How does a small protein grip a surface where acids, bases and aromatic rings sit side by side? Burying a charge costs water, and covering a ring takes a close fit. That was the problem posed by this site, a patch of helix, loop and strand on a NUDIX domain-containing protein from a Candidatus Aenigmatarchaeota archaeon.

The target sequence was: MQKIFVAFHSIIEKDGKILVLKRSSKDPFSADCWDLPGGVMNFGEEVVAALKREVKEECGLEIETLSPMDVSTRIDNEEQYVAVTFICEYKSGTVKLSKDHSEFKWVDAKKVPDLEDLNWVLEKAIYPYIEFTSI

The starting binder was this nanobody: QVQLVESGGGLVQAGGSLRLSCAASGFTLPILFMHWYRQAPGKEREWVAAIDWDSGDTHYADSVKGRFTISRDNAKNTVYLQMNSLKPEDTAVYYCNVHAVTSGGTVKQYWGQGTQVTVSS

In silico complex, binder last:
């Protein structure tokens, strides 16, 4: 059965850097790849609420949503993911990872393309982001 | 297996042009992006340009925007970098870099050997 999912992801800005999370080694498909905080929207959720819930669950941070900036899709098997990426501002908290991630970094966005093993969402979003922020 | 064959590097005077190409073969995974990177002596490797393999959308680092054009020929799995208005600061080894995607959505990177571009005053 074919399914479509909507997922939200956050580029969280703090002090000129962005947050990337490394997926757990136990992830059955994307183990040990670098990713953005995010996840699949639950039915009935408001968009910004879902985004903030996912950020809080995965890394323990409070954020303010600034702007959507990328929409990408990918089909894998019978599943299609529509990934919406937002630019967000760090507000408060110390990174506390859930069991789904093993590592985090605050990195210069221009260096993200140099990381090994990116998740496809991060790959799709990072180049428009770099261009957007290069004024 | 996977092969990246680069060509087009060389010596050129400032203000001149060069066209790099990189032919990719042996991939069993879908190509998501092709890139050009460069590295000048004593400097960190720097991203230059990217092209989304499906849409053809292009992205550029600020230092090359307006002067360089990335393009592709999907039938040949080949990416090009047209470099115009070259400056001595563009002197570097230029690397072709292919991003292919696994079924789980992980992007795997493959690198070419690099080709030297030297821009003289």
């Amino acid at each position: 059965m074919q399914k479509i999912f909507v997922a939200f992801h956050s580029i969280i800005e703090k002090d000129g850097k962005i947050l990337v999370l490394k997926r757990s080694s136990k992830d059955p498909f994307s183990a040990d790849c670098w990713d953005l905080p995010g996840g699949v929207m639950n039915f009935g959720e408001e968009v910004v609420a879902a985004l903030k819930r996912e950020v809080k669950e995965e890394c323990g941070l409070e954020i303010e949503t600034l702007s959507p900036m990328d929409v990408s899709t990918r089909i894998d098997n019978e599943e299609q993911y529509v990934a919406v990426t937002f630019i967000c501002e760090y507000k408060s908290g110390t990174v506390k990872l859930s069991k789904d991630h093993s590592e985090f970094k605050w990195v210069d966005a221009k260096k993200v393309p140099d990381l090994e093993d990116l998740n496809w969402v991060l790959e799709k979003a990072i180049y428009p982001y770099i261009e957007f922020t290069s004024i | 297996q996977v092969q990246l064959v680069e060509s087009g590097g060389g010596l050129v005077q400032a203000g001149g042009s060069l066209r790099l190409s990189c032919a990719a073969s042996g991939f069993t995974l879908p190509i998501l992006f092709m890139h050009w990177y460069r590295q000048a002596p004593g400097k960190e490797r720097e991203w230059v340009a990217a092209i989304d393999w499906d849409s053809g959308d292009t992205h550029y680092a600020d230092s090359v925007k307006g002067r360089f054009t990335i393009s592709r020929d999907n039938a040949k799995n080949t990416v090009y970098l047209q470099m115009n208005s070259l400056k001595p600061e563009d002197t570097a080894v230029y690397y072709c870099n292919v991003h292919a995607v696994t079924s789980g959505g992980t992007v795997k990177q493959y690198w070419g050997q690099g080709t030297q571009v030297t821009v003289s005053s």

Nothing was measured in a lab: every structure was computed, and every outcome was judged from the modelled interface. Residues are numbered sequentially along each chain, without an antibody numbering scheme.

At the start, the binder's CDR1, CDR2 and nearby framework gathered around the target's helical E123, K124 and Y127. CDR3 ran along the target's L115 to W120 and reached S30 and R74. Each variant was compared with the working design, meaning the best one up to that point.

## Position 109, phenylalanine

We begin in CDR3, where Q109→F gave a much poorer predicted binder. The glutamine had hydrogen-bonded to the backbone of the target's L115, and with phenylalanine the complex could not be placed with confidence. A ring with no hydrogen-bond donor probably had little to offer that polar backbone.

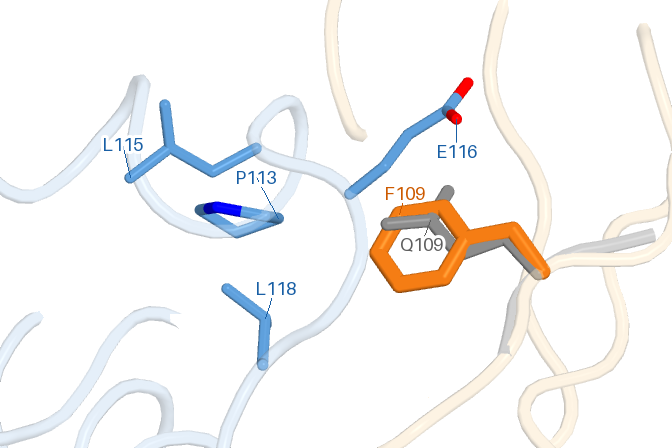
Q109→F near the target's P113, L115, E116 and L118, with the old side chain in gray, the new one in orange and target residues in blue. These views use one predicted model apiece and draw its polar contacts as dashes; only those that persist from model to model count as bonds in the text.

## Position 109, lysine

Q109→K made a better predicted binder. Lysine kept the hydrogen bond to the target's L115 backbone and added the backbone of P113, plausibly because a flexible chain ending in a charged donor suits a cluster of carbonyls. Elsewhere, the binder's W47 and K65 met the target's I130 and E131, while its L32 lost touch with W120. This became the working design.

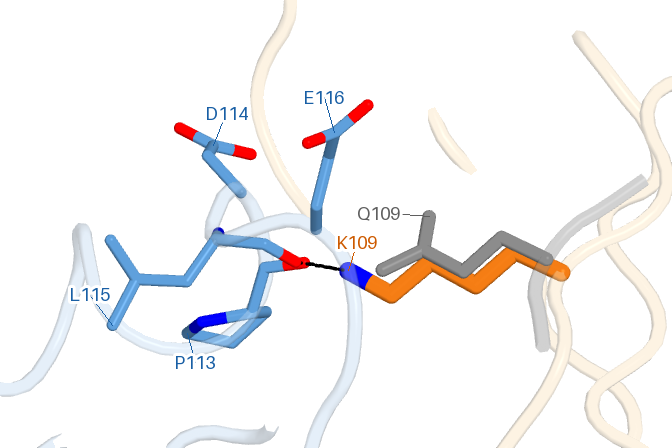
Q109→K beside the target's P113, D114, L115 and E116.

## Position 107, lysine

Further back along CDR3, V107→K was a much poorer predicted binder. Valine had paired its backbone with that of the target's L118 and nestled against L118, W120 and E123. The lysine variant had no reliable placement, suggesting that a long, charged side chain did not fit there, even with an acid nearby.

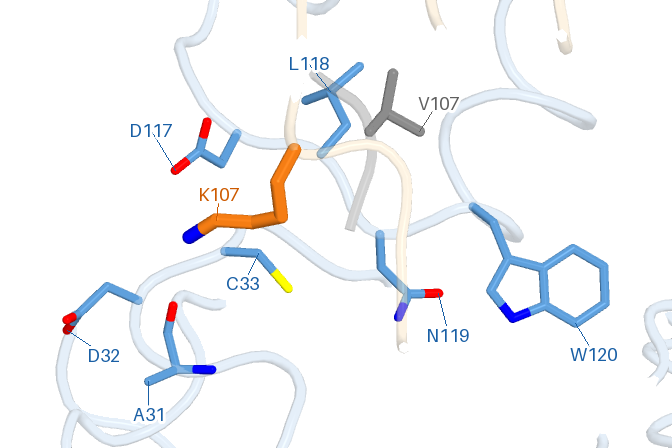
V107→K laid onto the earlier design's pose, with the target's A31 to C33 and D117 to W120.

## Position 107, proline

With V107→P, the predicted binder was far poorer. The backbone bond to the target's L118 disappeared, and proline lay against S30 and C33 instead. The binder's L32 also left the target's E123 and K124, though some contacts formed elsewhere. Proline lacks an amide hydrogen and restricts the chain, either of which could have spoiled the pairing.

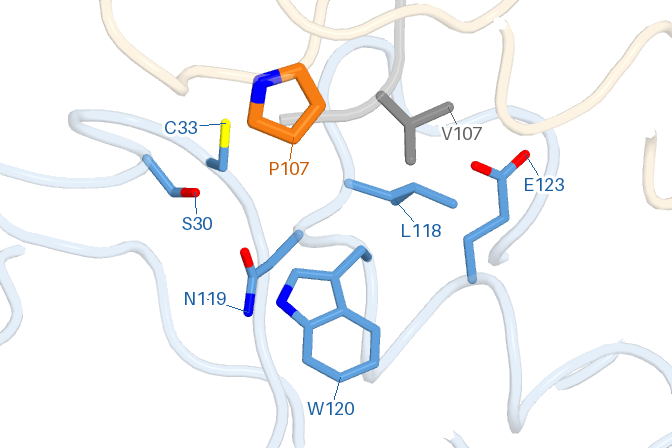
V107→P among the target's S30, C33, L118, N119, W120 and E123.

## Position 105, asparagine

The CDR3 change G105→N yielded a poorer predicted binder. Asparagine preserved glycine's backbone bond to the target's W120, leaned on that residue and hydrogen-bonded to R74. The binder's V101 reached R74 too, but its S103 and Y60 lost their backbone bonds to R74 and E131, respectively. The new side chain may have disturbed a turn that depended on glycine's flexibility.

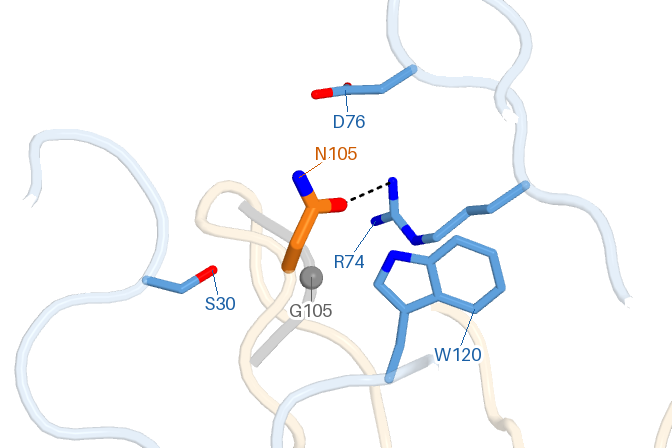
G105→N with the target's S30, R74, D76 and W120.

## Position 106, histidine

Next door, T106→H was about equally good as a predicted binder. Threonine had rested against the target's D117. Histidine did the same, hydrogen-bonded to it and touched C33, but the binder's K108 lost its salt bridge to D117 and its W47 left I130. Gains and losses may have cancelled, and the working design kept threonine.

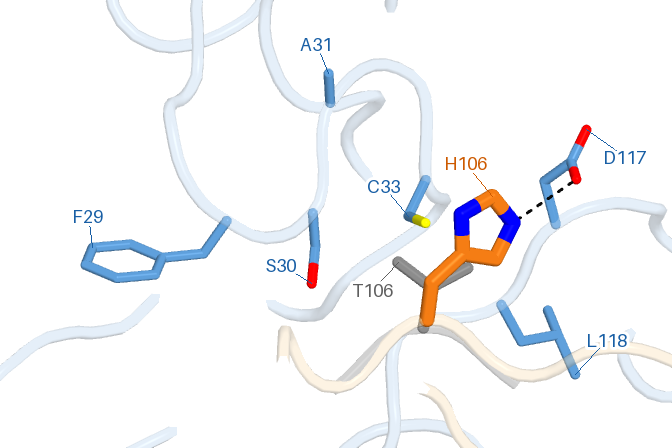
T106→H near the target's F29, S30, A31, C33, D117 and L118.

## Position 107, phenylalanine

V107→F produced a much poorer predicted binder. Where valine had fitted against the target's L118, W120 and E123, the larger ring left no dependable model of the complex. Hydrophobicity was apparently not enough, and crowding was a likely problem.

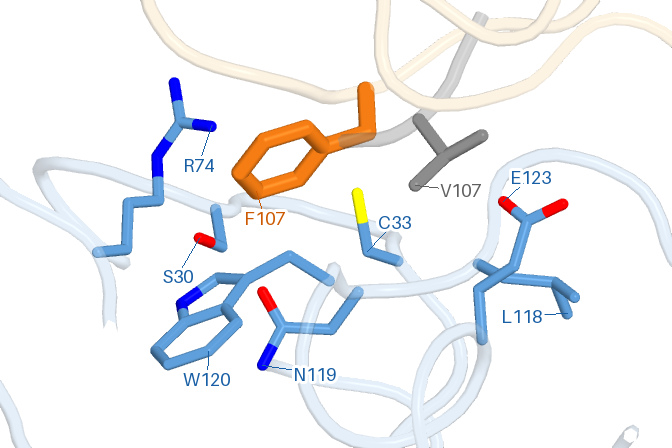
V107→F with the target's S30, C33, R74, L118, N119, W120 and E123.

## Position 52, tryptophan

Over in CDR2, D52→W was a far poorer predicted binder. Aspartate had formed a salt bridge with the target's K124, and with tryptophan the binding arrangement became uncertain. The change removed a charge and added bulk at once, so either could have been responsible.

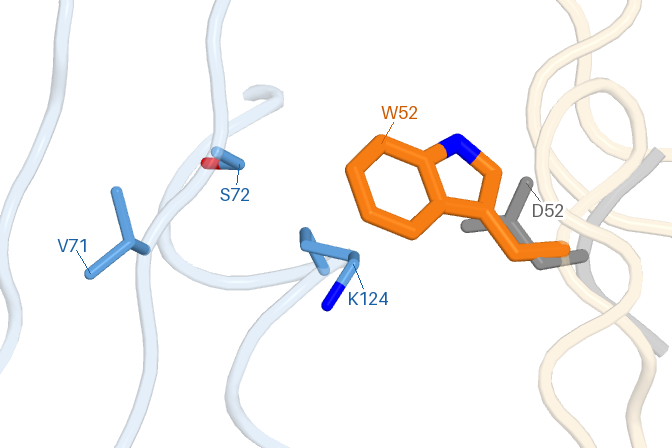
D52→W near the target's V71, S72 and K124.

## Position 105, proline

Back in CDR3, G105→P left a much poorer predicted binder. Glycine had bonded backbone to backbone with the target's W120, whereas the proline variant settled into no convincing position. Trading the most flexible residue for the most rigid, which also lacks an amide hydrogen, plausibly prevented that pairing.

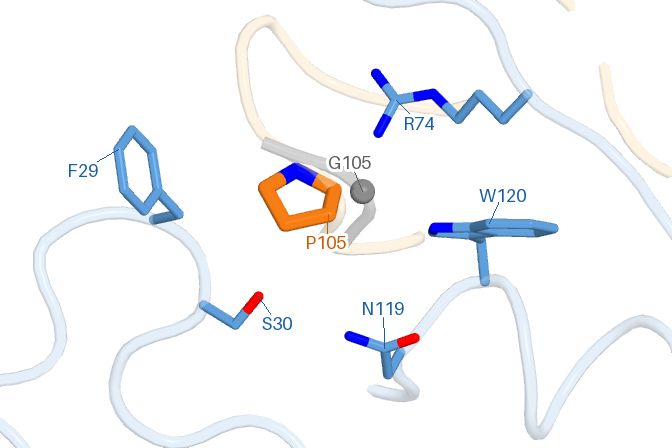
G105→P beside the target's F29, S30, R74, N119 and W120.

## Position 99, arginine

At the base of CDR3, H99→R gave a better predicted binder. Histidine had touched and hydrogen-bonded to the target's E123. Arginine made this a salt bridge and also hydrogen-bonded to Y127. Histidine is mostly neutral at physiological pH, so a dependable positive charge probably suited the glutamate better. Peripheral contacts shifted in both directions, and the working design now carried R99 and K109.

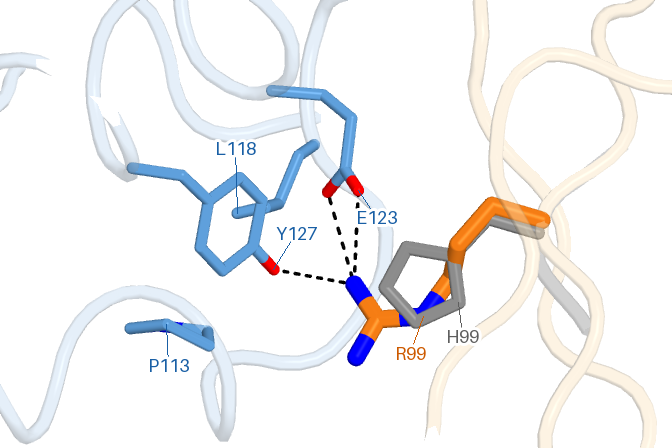
H99→R with the target's P113, L118, E123 and Y127.

## Position 32, proline

In CDR1, L32→P resulted in a much poorer predicted binder. Leucine had lain across the target's W120, E123 and K124, while proline kept no consistent contact. The binder seems to have needed leucine's reach over the ring and the nonpolar stems of the charged residues, although proline may also have bent the loop.

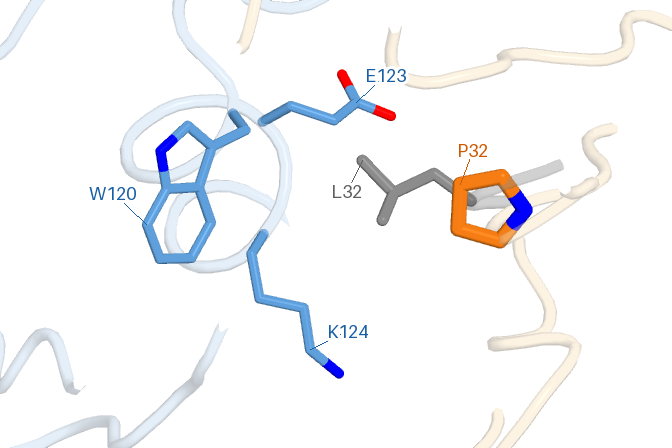
L32→P facing the target's W120, E123 and K124.

## Position 105, glutamate

G105→E was a far poorer predicted binder. Like glycine, glutamate paired with the backbone of the target's W120, and it added packing there and a salt bridge to R74. As with asparagine, however, the binder's S103 lost its backbone bond to R74. An attractive charge pair apparently could not make up for losing glycine.

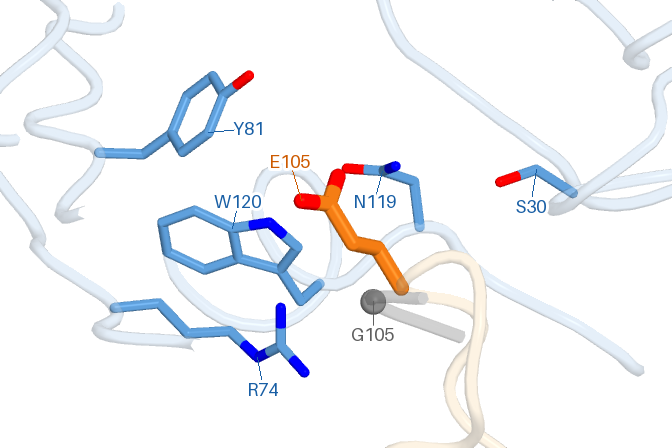
G105→E among the target's S30, R74, Y81, N119 and W120.

## Position 104, tryptophan

One residue earlier, G104→W made for a poorer predicted binder. Tryptophan retained glycine's backbone bond to the target's S30 and added contact with F29, while the binder's V101 came away from R74. The contacts did not clearly explain the decline, though this turn may have favored a glycine here too.

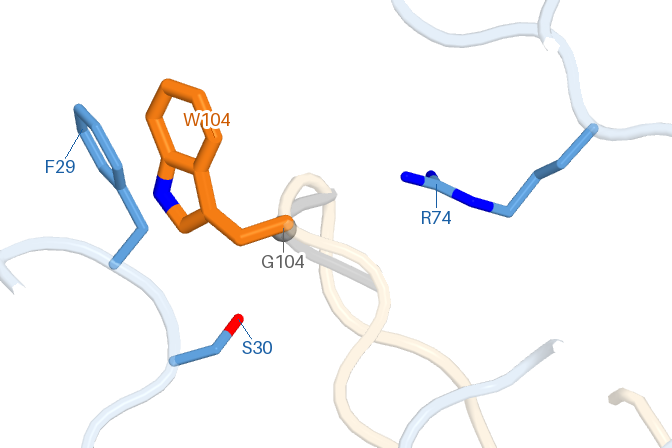
G104→W beside the target's F29, S30 and R74.

## Position 107, alanine

The change V107→A gave a better predicted binder. Alanine kept the backbone bond to the target's L118 and the contact with E123, but gave up valine's packing on L118 and W120. Meanwhile, the binder's R99 gained hydrogen bonds to the backbone of the target's L115 and E116, its A50 regained Y127, and its G104 let go of S30.

A smaller side chain may have let CDR3 settle and made room for the arginine. That would fit the results with lysine, phenylalanine and proline, although those were tested before R99 arrived. A107 joined the working design.

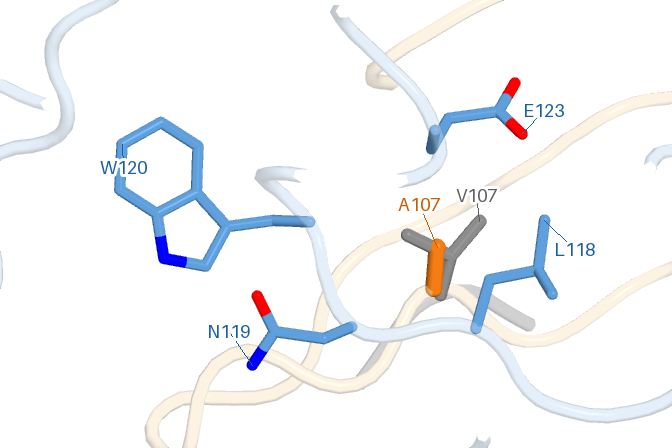
V107→A with the target's L118, N119, W120 and E123.

## Position 104, alanine

G104→A proved a much poorer predicted binder. Glycine by then only grazed the target's F29, S30 and R74. Alanine touched F29 and restored the backbone bond to S30, but the binder's R99 lost its hold on the target's L115, E116 and L118. Since tryptophan had cost less, albeit in an earlier design, size alone was an unlikely explanation. Glycine's backbone freedom may have mattered more.

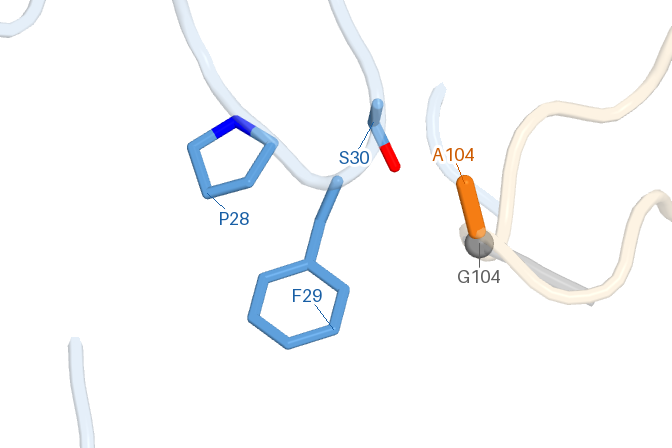
G104→A near the target's P28, F29 and S30.

## What this target wants

The best design overall combined H99→R/V107→A/Q109→K and was a far better predicted binder than the start, with a confidently modelled interface.

Its sequence was: QVQLVESGGGLVQAGGSLRLSCAASGFTLPILFMHWYRQAPGKEREWVAAIDWDSGDTHYADSVKGRFTISRDNAKNTVYLQMNSLKPEDTAVYYCNVRAVTSGGTAKKYWGQGTQVTVSS

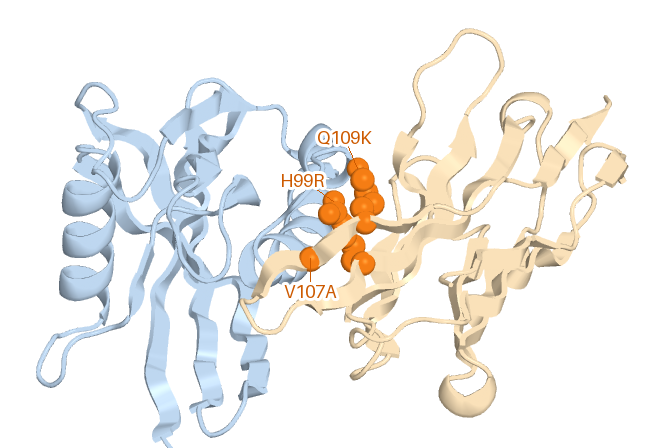
The whole final complex, with the target in pale blue, the binder in pale orange and side chains that differ from the start as orange spheres.

The predictions favored positively charged donors at binder positions 99 and 109. Arginine paired with the target's E123, and both side chains bonded to the backbone between P113 and E116. They also favored a small residue at 107 whose backbone could pair with the target's L118, and glycines at 104 and 105, the latter bonding to W120. Position 106 tolerated either threonine or histidine.

On the helix, the models favored keeping the binder's L32 across W120, E123 and K124, and its D52 opposite K124. The binder's F33, H35, W47, A50 and H59 surrounded the target's Y127, and its K108 paired with D117, though none of these was varied.

The predictions argued against proline at binder positions 32, 105 and 107, bulky rings at 52, 107 and 109, lysine at 107, and every replacement tried for the glycines at 104 and 105. A new local contact was a poor guide by itself, since several variants gained one while losing others along CDR3.